The target was a membrane protein from Asticcacaulis.

Target sequence: MQHMGYLAIALICLTACSPASTDTAPAEDNSEPASAPAKVSALPAHSLNGVDLDQPLTLLGTEPFWSVTASPSGIVFKRPDEADITLSAAPFTAMADTAELRHDELTMTLTATTCSDGMSDRAYPLTAQVTYKGKIMQGCAAPTSDLQADRP

Starting minibinder sequence: QDAMRFFLLVLNDDYSEEELREYMDRFKKKNPELAEILTKKFEELVKAKDTLTRRRLAAEIMEEIRKYRRQ

Here is the predicted structure of the unmutated complex.
Amino acid sequence: MQHMGYLAIALICLTACSPASTDTAPAEDNSEPASAPAKVSALPAHSLNGVDLDQPLTLLGTEPFWSVTASPSGIVFKRPDEADITLSAAPFTAMADTAELRHDELTMTLTATTCSDGMSDRAYPLTAQVTYKGKIMQGCAAPTSDLQADRP
Amino acid sequence: QDAMRFFLLVLNDDYSEEELREYMDRFKKKNPELAEILTKKFEELVKAKDTLTRRRLAAEIMEEIRKYRRQ
Repeated sequence: MQHMGYLAIALICLTACSPASTDTAPAEDNSEPASAPAKVSALPAHSLNGVDLDQPLTLLGTEPFWSVTASPSGIVFKRPDEADITLSAAPFTAMADTAELRHDELTMTLTATTCSDGMSDRAYPLTAQVTYKGKIMQGCAAPTSDLQADRP
Repeated sequence: QDAMRFFLLVLNDDYSEEELREYMDRFKKKNPELAEILTKKFEELVKAKDTLTRRRLAAEIMEEIRKYRRQ
């Protein structure tokens, strides 16, 4: 029943440190010779209302209920009463305030307007429209990771 | 509040019975009156073996939530 580990507490610690510490040698030579124009990590036209369009996105609506997941691994359109539609991956073509993805029977249009699904307090950064076989469905869109995160 | 997360979990078939029961328990705590209305559909959803039946029940639950919130 004896204690023994707490004797080490005296070792502070320490903070000790430091005055003007040594200079941190910066990573020398980032290897960006001016001959290479790719000096920016900014996404060119694949961003809409602050959303990177190259990440997995979920589009959804509630009147009627529907969902599309669009990602580098493919596009999946789901509805409660119908079989899933699975399509190969395709990129969005972004414009100033919109982005569009056309894949045969399915067209998805994103607009740089915040959106409410009418069922929750969640604010979506994008408005979405899906057209499938001539039927137009309205909804919202957000990064899939944002919708998988727990609530605040 | 996060009814859309519940719906998307069912639509993607990405849940366990335990997750559904946790959602039901949180729902009962937040809104016991609405939970009473929905209890039978939640139990039917947990028992359902067929993906389309589960999706239909989830959509029906979402419609009841929408109706209740509009009161």

All structures and outcomes described here are computational predictions, not laboratory results.

## Design 1: L8A, K30I and A59M

With L8A in helix 1, K30I in helix 2 and A59M in helix 4, the binder was expected to bind less tightly, so the starting design remained the current lead. Binder Leu8 had rested on target Leu60 and binder Ala59 on target Pro80, while Lys30 had no steady partner. The variant could not be placed reliably, leaving lost packing or crowding as possibilities only.

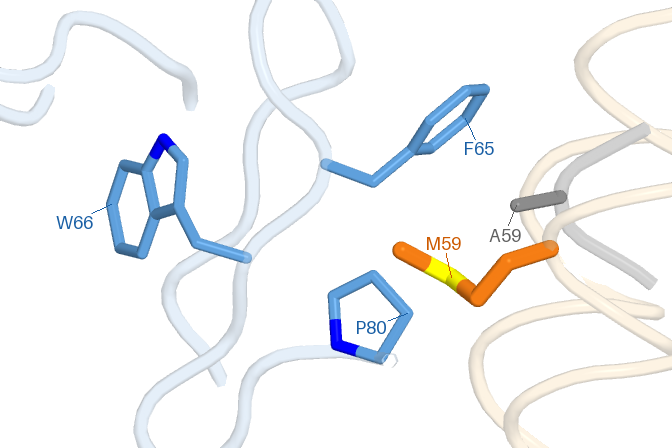
A59M near target Phe65, Trp66 and Pro80, with the old side chain gray, the new one orange and target residues blue. Dashes in these pictures mark polar contacts in a single prediction; the text follows the consensus of the predictions, so the two can differ.

## Design 2: Q1N

The binder with Q1N, at its N-terminus, was predicted to bind more avidly and became the current lead. Glutamine had grazed target Ser120 and Arg151; the shorter asparagine grazed Met119, Ser120 and Asp121. The benefit may have been indirect: binder Arg5 left target Gln148 and formed a salt bridge with Asp150, although binder Asp2 lost its bridge to target Arg122.

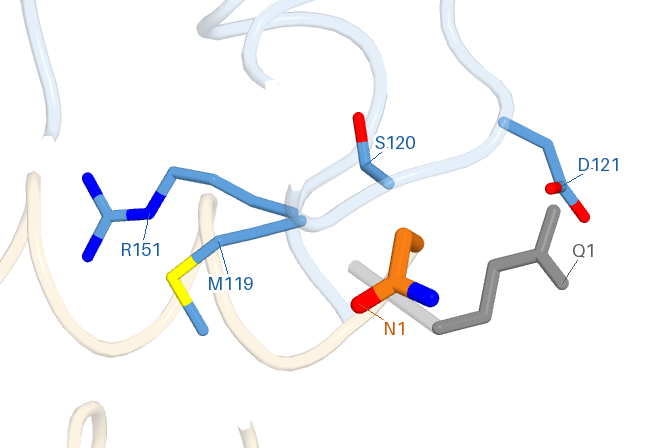
Q1N beside target Met119, Ser120, Asp121 and Arg151.

## Design 3: F7W and L9A

Once the binder acquired F7W and L9A in helix 1, the complex was modelled as more stable, and both were kept. Tryptophan lay against target Phe65 and Pro80, as phenylalanine had, while alanine gave up leucine's contact with target Arg151. Binder Asn12 gained a hydrogen bond to target Lys78. The larger ring may have covered the nonpolar patch better, but neither substitution was tested alone.

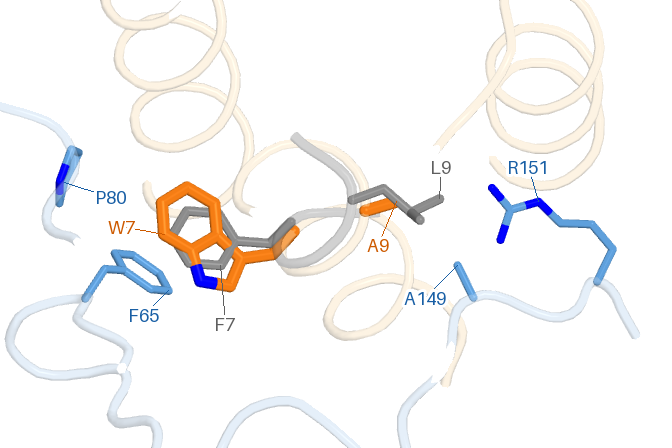
F7W and L9A with target Phe65, Pro80, Ala149 and Arg151.

## Design 4: L11D, E19L and E22F

With L11D in helix 1 and E19L and E22F in helix 2, binding was expected to be far weaker, and the design was dropped. Binder Leu11 had packed against target Ser67 and Lys78, whereas the glutamates had made little or no contact. No dependable binding geometry emerged. Placing a charge at a packed position, or exposing new hydrophobic groups, could have contributed.

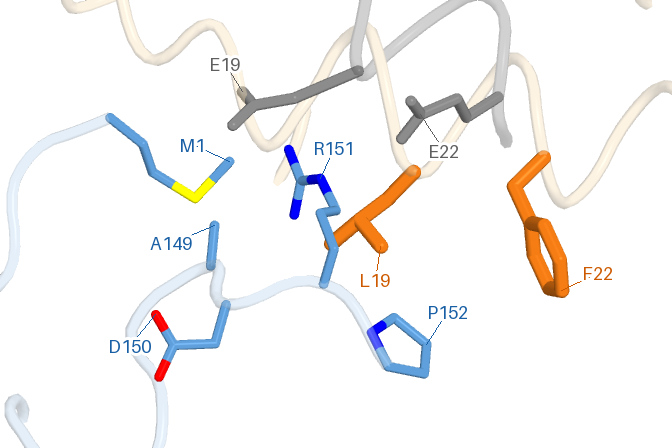
E19L and E22F laid onto the earlier design's pose, near target Asp150, Arg151 and Pro152.

## Design 5: E19V, L52M and M62Y

The binder with E19V in helix 2 and L52M and M62Y in helix 4 was predicted to bind far less avidly than the current lead, which stood. Binder Glu19 and Leu52 had only skimmed the target, but Met62 had packed against target Phe65 and Met119. A rigid tyrosine might not fit there, although the uncertain pose and accompanying substitutions prevented attribution.

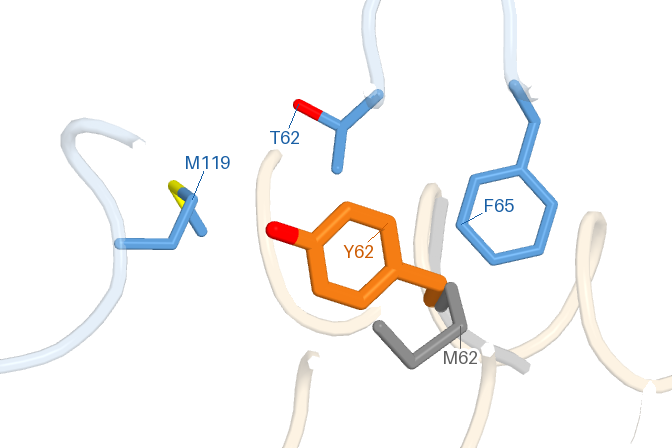
M62Y among target Thr62, Phe65 and Met119.

## Design 6: N12D

After N12D in helix 1, the computed complex was about as stable as before, and asparagine was retained. A hydrogen bond to target Lys78 became a salt bridge. Charge pairing may have gained little here because water also solvates both partners well.

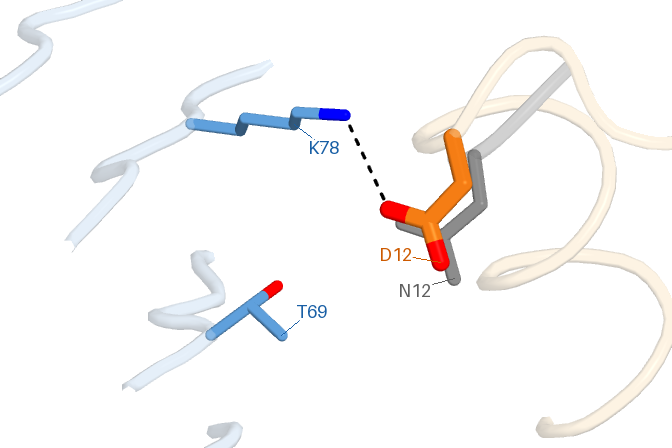
N12D near target Thr69 and Lys78.

## Design 7: L11N

With L11N in helix 1, the binder was expected to bind far less tightly, and the current lead was unchanged. Asparagine formed a hydrogen bond to target Ser67 but lost leucine's packing on Ser67 and Lys78 and the backbone hydrogen bond to Lys78. Binder Asn12 also released that lysine, and binder Trp7 left target Pro80. In this background, the new polar contact apparently did not repay the losses.

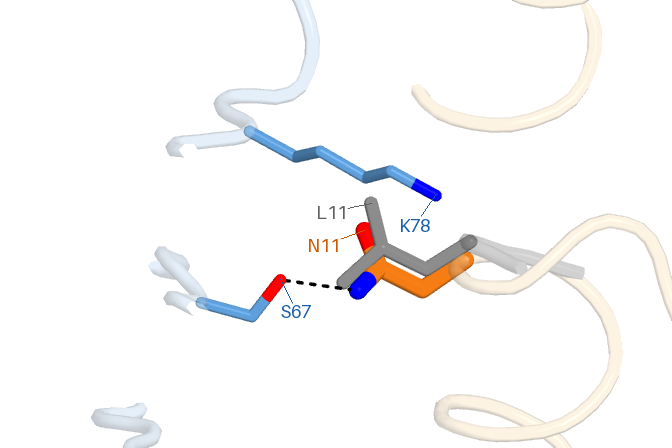
L11N beside target Ser67 and Lys78.

## Design 8: D14I, R66M and R70Y

The binder with D14I in the loop after helix 1 and R66M and R70Y in helix 4 was predicted to bind far less avidly and was discarded. Both arginines had formed salt bridges with target Glu63, and binder Arg66 had also hydrogen-bonded to the backbone of target Thr62. Binder Asp14 had only brushed target Arg151. Removing the positive charges was a plausible cause, though the variant had no reliable pose.

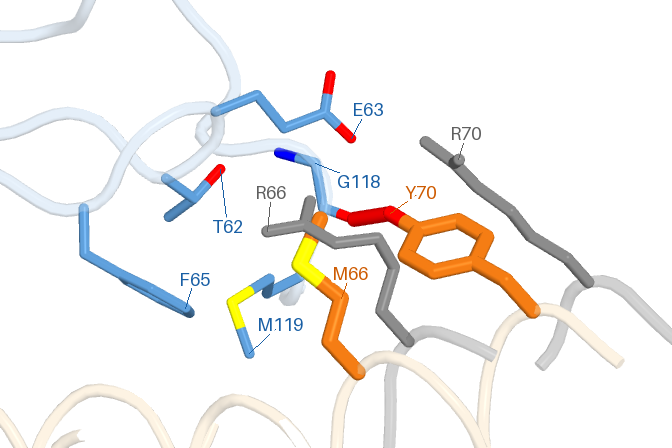
R66M and R70Y near target Thr62, Glu63, Phe65 and Met119.

## Design 9: R5N, L11N and D50S

Once the binder acquired R5N and L11N in helix 1 and D50S in the loop before helix 4, the modelled complex was more stable, and all three were carried forward. Binder Arg5 had lain near the like-charged target Arg151. Asparagine removed that pairing, kept a hydrogen bond to the backbone of target Asp150, added another to Arg122 and packed against Pro152. Binder position 50 made no steady contact before or after.

Binder Asn11 again bonded to target Ser67, but now preserved the backbone hydrogen bond to Lys78. Since L11N alone had fared so poorly, its effect evidently depended on its companions, with R5N the likelier contributor.

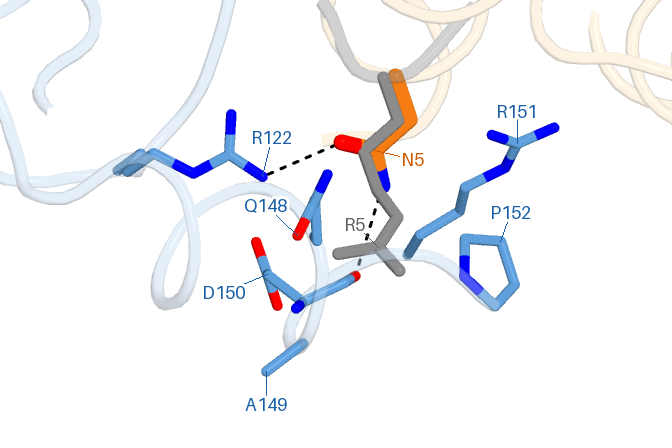
R5N among target Arg122, Asp150, Arg151 and Pro152.

## Design 10: A9S, E19R and R66E

With A9S, E19R and R66E, in helices 1, 2 and 4, binding was expected to be much weaker, and none was kept. Serine lost only a glancing contact, but the charge reversals broke salt bridges from binder Glu19 to target Arg151 and from binder Arg66 to target Glu63. Binder Glu66 retained only packing on target Met119. Lost charge complementarity was the probable explanation.

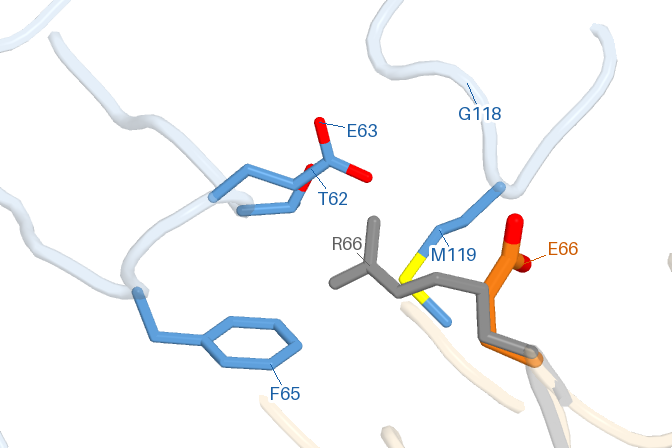
R66E near target Thr62, Glu63, Phe65 and Met119.

## Design 11: R55A

The binder with R55A in helix 4 was predicted to bind about as avidly as the current lead, which was retained. Arginine had packed against target Lys78 and Pro80, bonded to the Arg79 backbone and paired with Asp84; alanine scarcely reached Pro80. Relief of repulsion from target Lys78, and new packing of binder Trp7 on target Trp66, may have offset these losses.

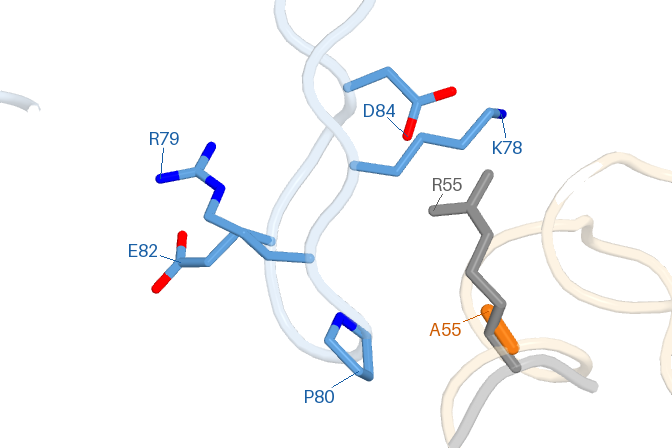
R55A with target Lys78, Arg79, Pro80 and Asp84.

## Design 12: L38I

After L38I in helix 3, the complex was computed to be more stable, and this design became the current lead. Neither side chain steadily touched the target, so direct contacts did not explain the result. The β-branched isoleucine may have adjusted helix packing: binder Asn5 gained contacts with target Asp150 and Arg151, and binder Trp7 with target Trp66, although binder Asn11 lost its backbone bond to target Lys78.

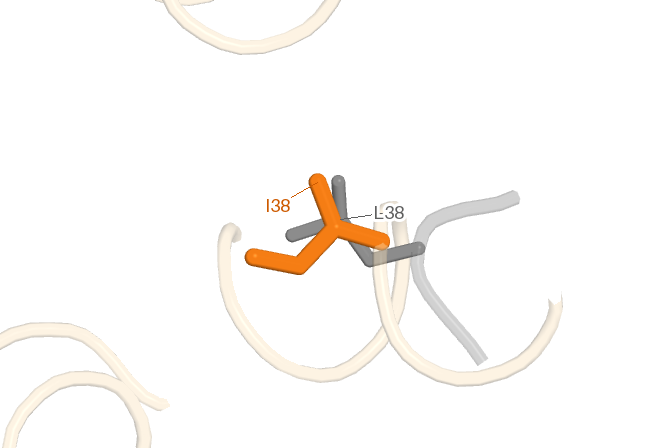
L38I, with no target residue close enough to be drawn.

## Design 13: M62V

With M62V in helix 4, the binder was expected to bind less tightly, so methionine stayed. Valine still met target Phe65 and Met119, but the contacts just gained by binder Asn5 and Trp7 disappeared. The shorter, branched side chain perhaps filled this site less well than flexible methionine.

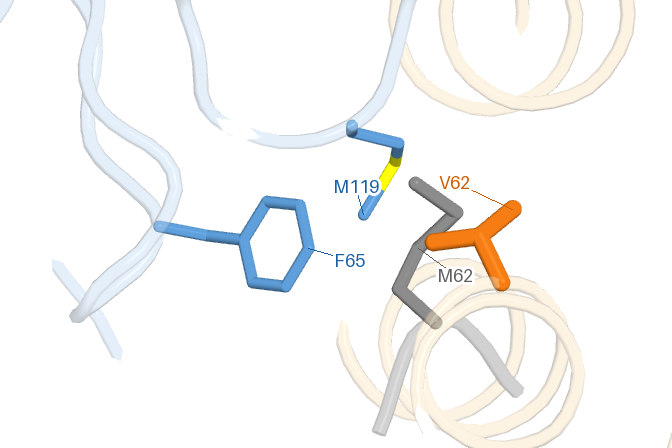
M62V against target Phe65 and Met119.

## Design 14: A9I and D14P

The binder with A9I in helix 1 and D14P in the following loop was predicted to bind less avidly and was set aside. Isoleucine reached target Pro152, where alanine had only grazed Arg151. Proline, lacking both a charge and a backbone NH, lost aspartate's hydrogen bonds to target Gln148 and Arg151 and its salt bridge with Arg151. The pose also shifted, which either substitution could have caused.

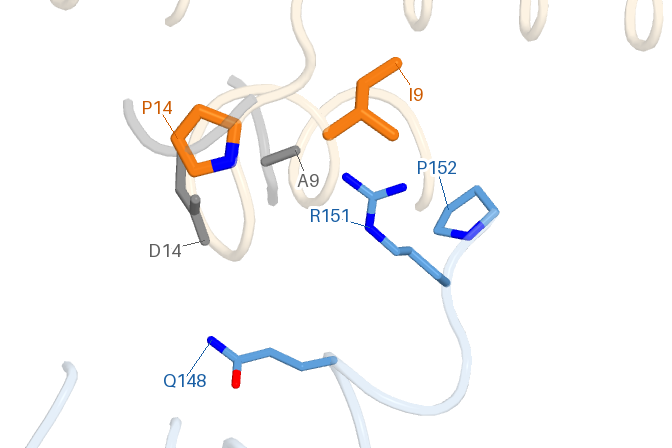
D14P and A9I near target Gln148, Arg151 and Pro152.

## Design 15: W7F and A9L

Once W7F and A9L restored two starting residues in helix 1, the modelled complex was far less stable, and the current lead stood. Tryptophan had spanned target Leu60, Phe65 and Trp66, whereas phenylalanine reached only Phe65. Leucine, like alanine, merely skimmed target Arg151, and binder Asn1 and Asn5 lost their hydrogen bonds to target Asp150. This supported a role for the larger ring, again without isolating it.

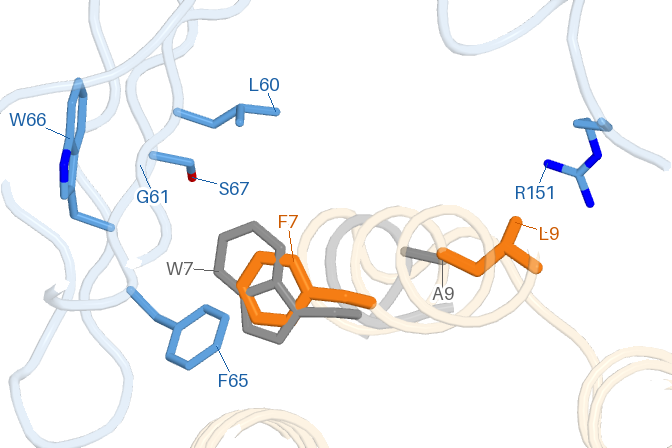
W7F and A9L with target Leu60, Phe65, Trp66 and Arg151.

## Design 16: Y23I

With Y23I in helix 2, the binder was expected to bind far less tightly, and tyrosine was kept. Tyrosine had packed against target Pro152, while isoleucine made no steady contact. Binder Asn5, Trp7 and Leu8 also lost contacts. Aromatic rings pair well with proline, and this one may additionally have helped to position helix 1.

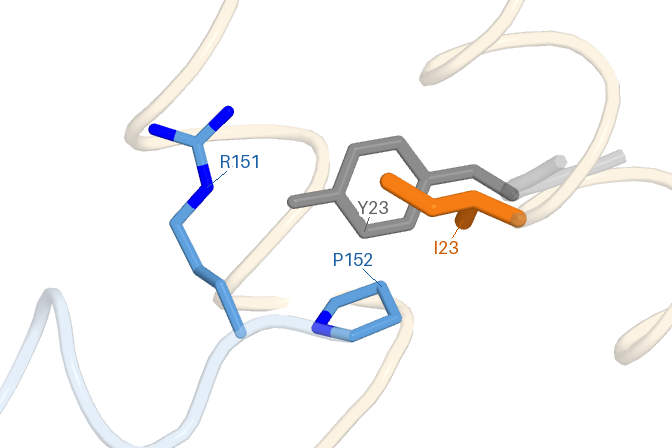
Y23I near target Arg151 and Pro152.

## Design 17: E22L

The binder with E22L in helix 2 was predicted to bind less avidly than the current lead and was not adopted. Both side chains lay against target Pro152, and the unchanged contacts offered no explanation.

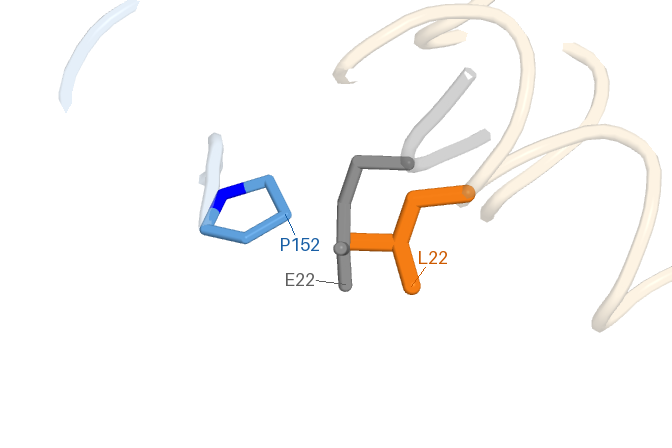
E22L beside target Pro152.

## Design 18: R70K

After R70K at the end of helix 4, the computed complex was about as stable as before, and arginine remained. Lysine kept the charge but lost the salt bridge to target Glu63. That bridge seemed dispensable, perhaps because binder Arg66 engaged the same glutamate.

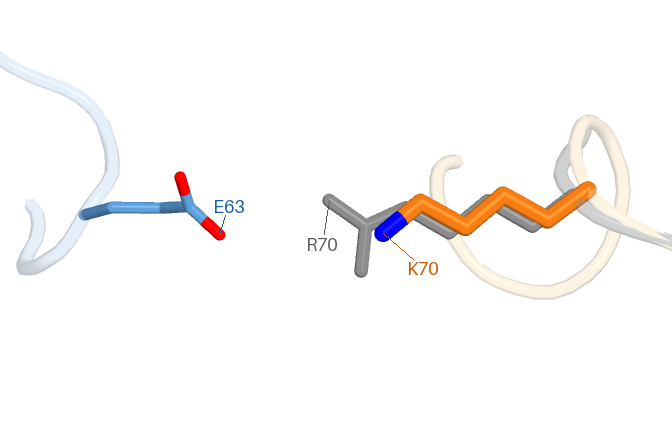
R70K near target Glu63.

## The resulting binder and the target's preferences

The best design overall was design 12, which carried Q1N, R5N, F7W, L9A, L11N, L38I and D50S. It was predicted to bind far better than the starting design, with a confidently modelled interface.

Final sequence: NDAMNFWLAVNNDDYSEEELREYMDRFKKKNPELAEIITKKFEELVKAKSTLTRRRLAAEIMEEIRKYRRQ

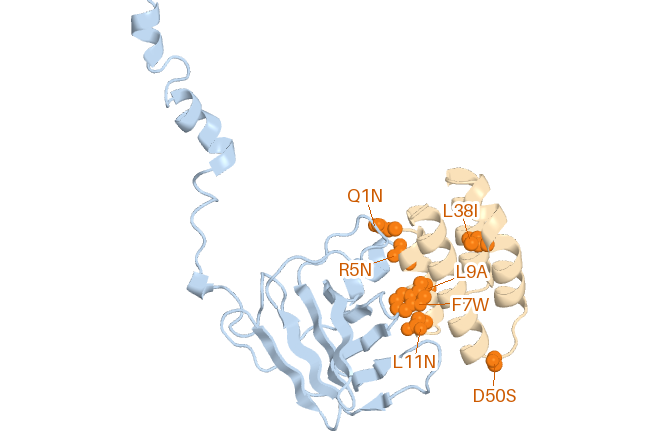
The final complex, with the target pale blue, the binder pale orange and side chains that differ from the start as orange spheres.

The predictions favored a hydrophobic center built from binder helices 1 and 4. Binder Met4, Trp7 and Leu8 gathered around target Leu60, with the tryptophan extending to Phe65 and Trp66, while binder Met62 spanned target Phe65 and Met119. A large aromatic residue at position 7 together with a small one at 9 was preferred, as was methionine over valine at 62. Away from the interface, isoleucine was favored over leucine at 38.

Around this center, the favored binder matched the target's polar groups. Its neutral Asn5 bonded to target Arg122 and Asp150, its acidic Asp14 and Glu19 paired with target Arg151, and its basic Arg66 paired with target Glu63, although these positions were only varied in combination. The aromatic binder Tyr23, against target Pro152, mattered when tested alone, whereas the salt bridges of binder Arg55 and Arg70 could each be spared.

The predictions argued against shrinking the side chains at binder positions 23 and 62, placing leucine at 22, and combinations that removed or reversed the charges facing target Glu63 and Arg151. They accepted asparagine at position 11 only alongside R5N and D50S, so trading packing for a hydrogen bond there was favored only with support from elsewhere in the binder.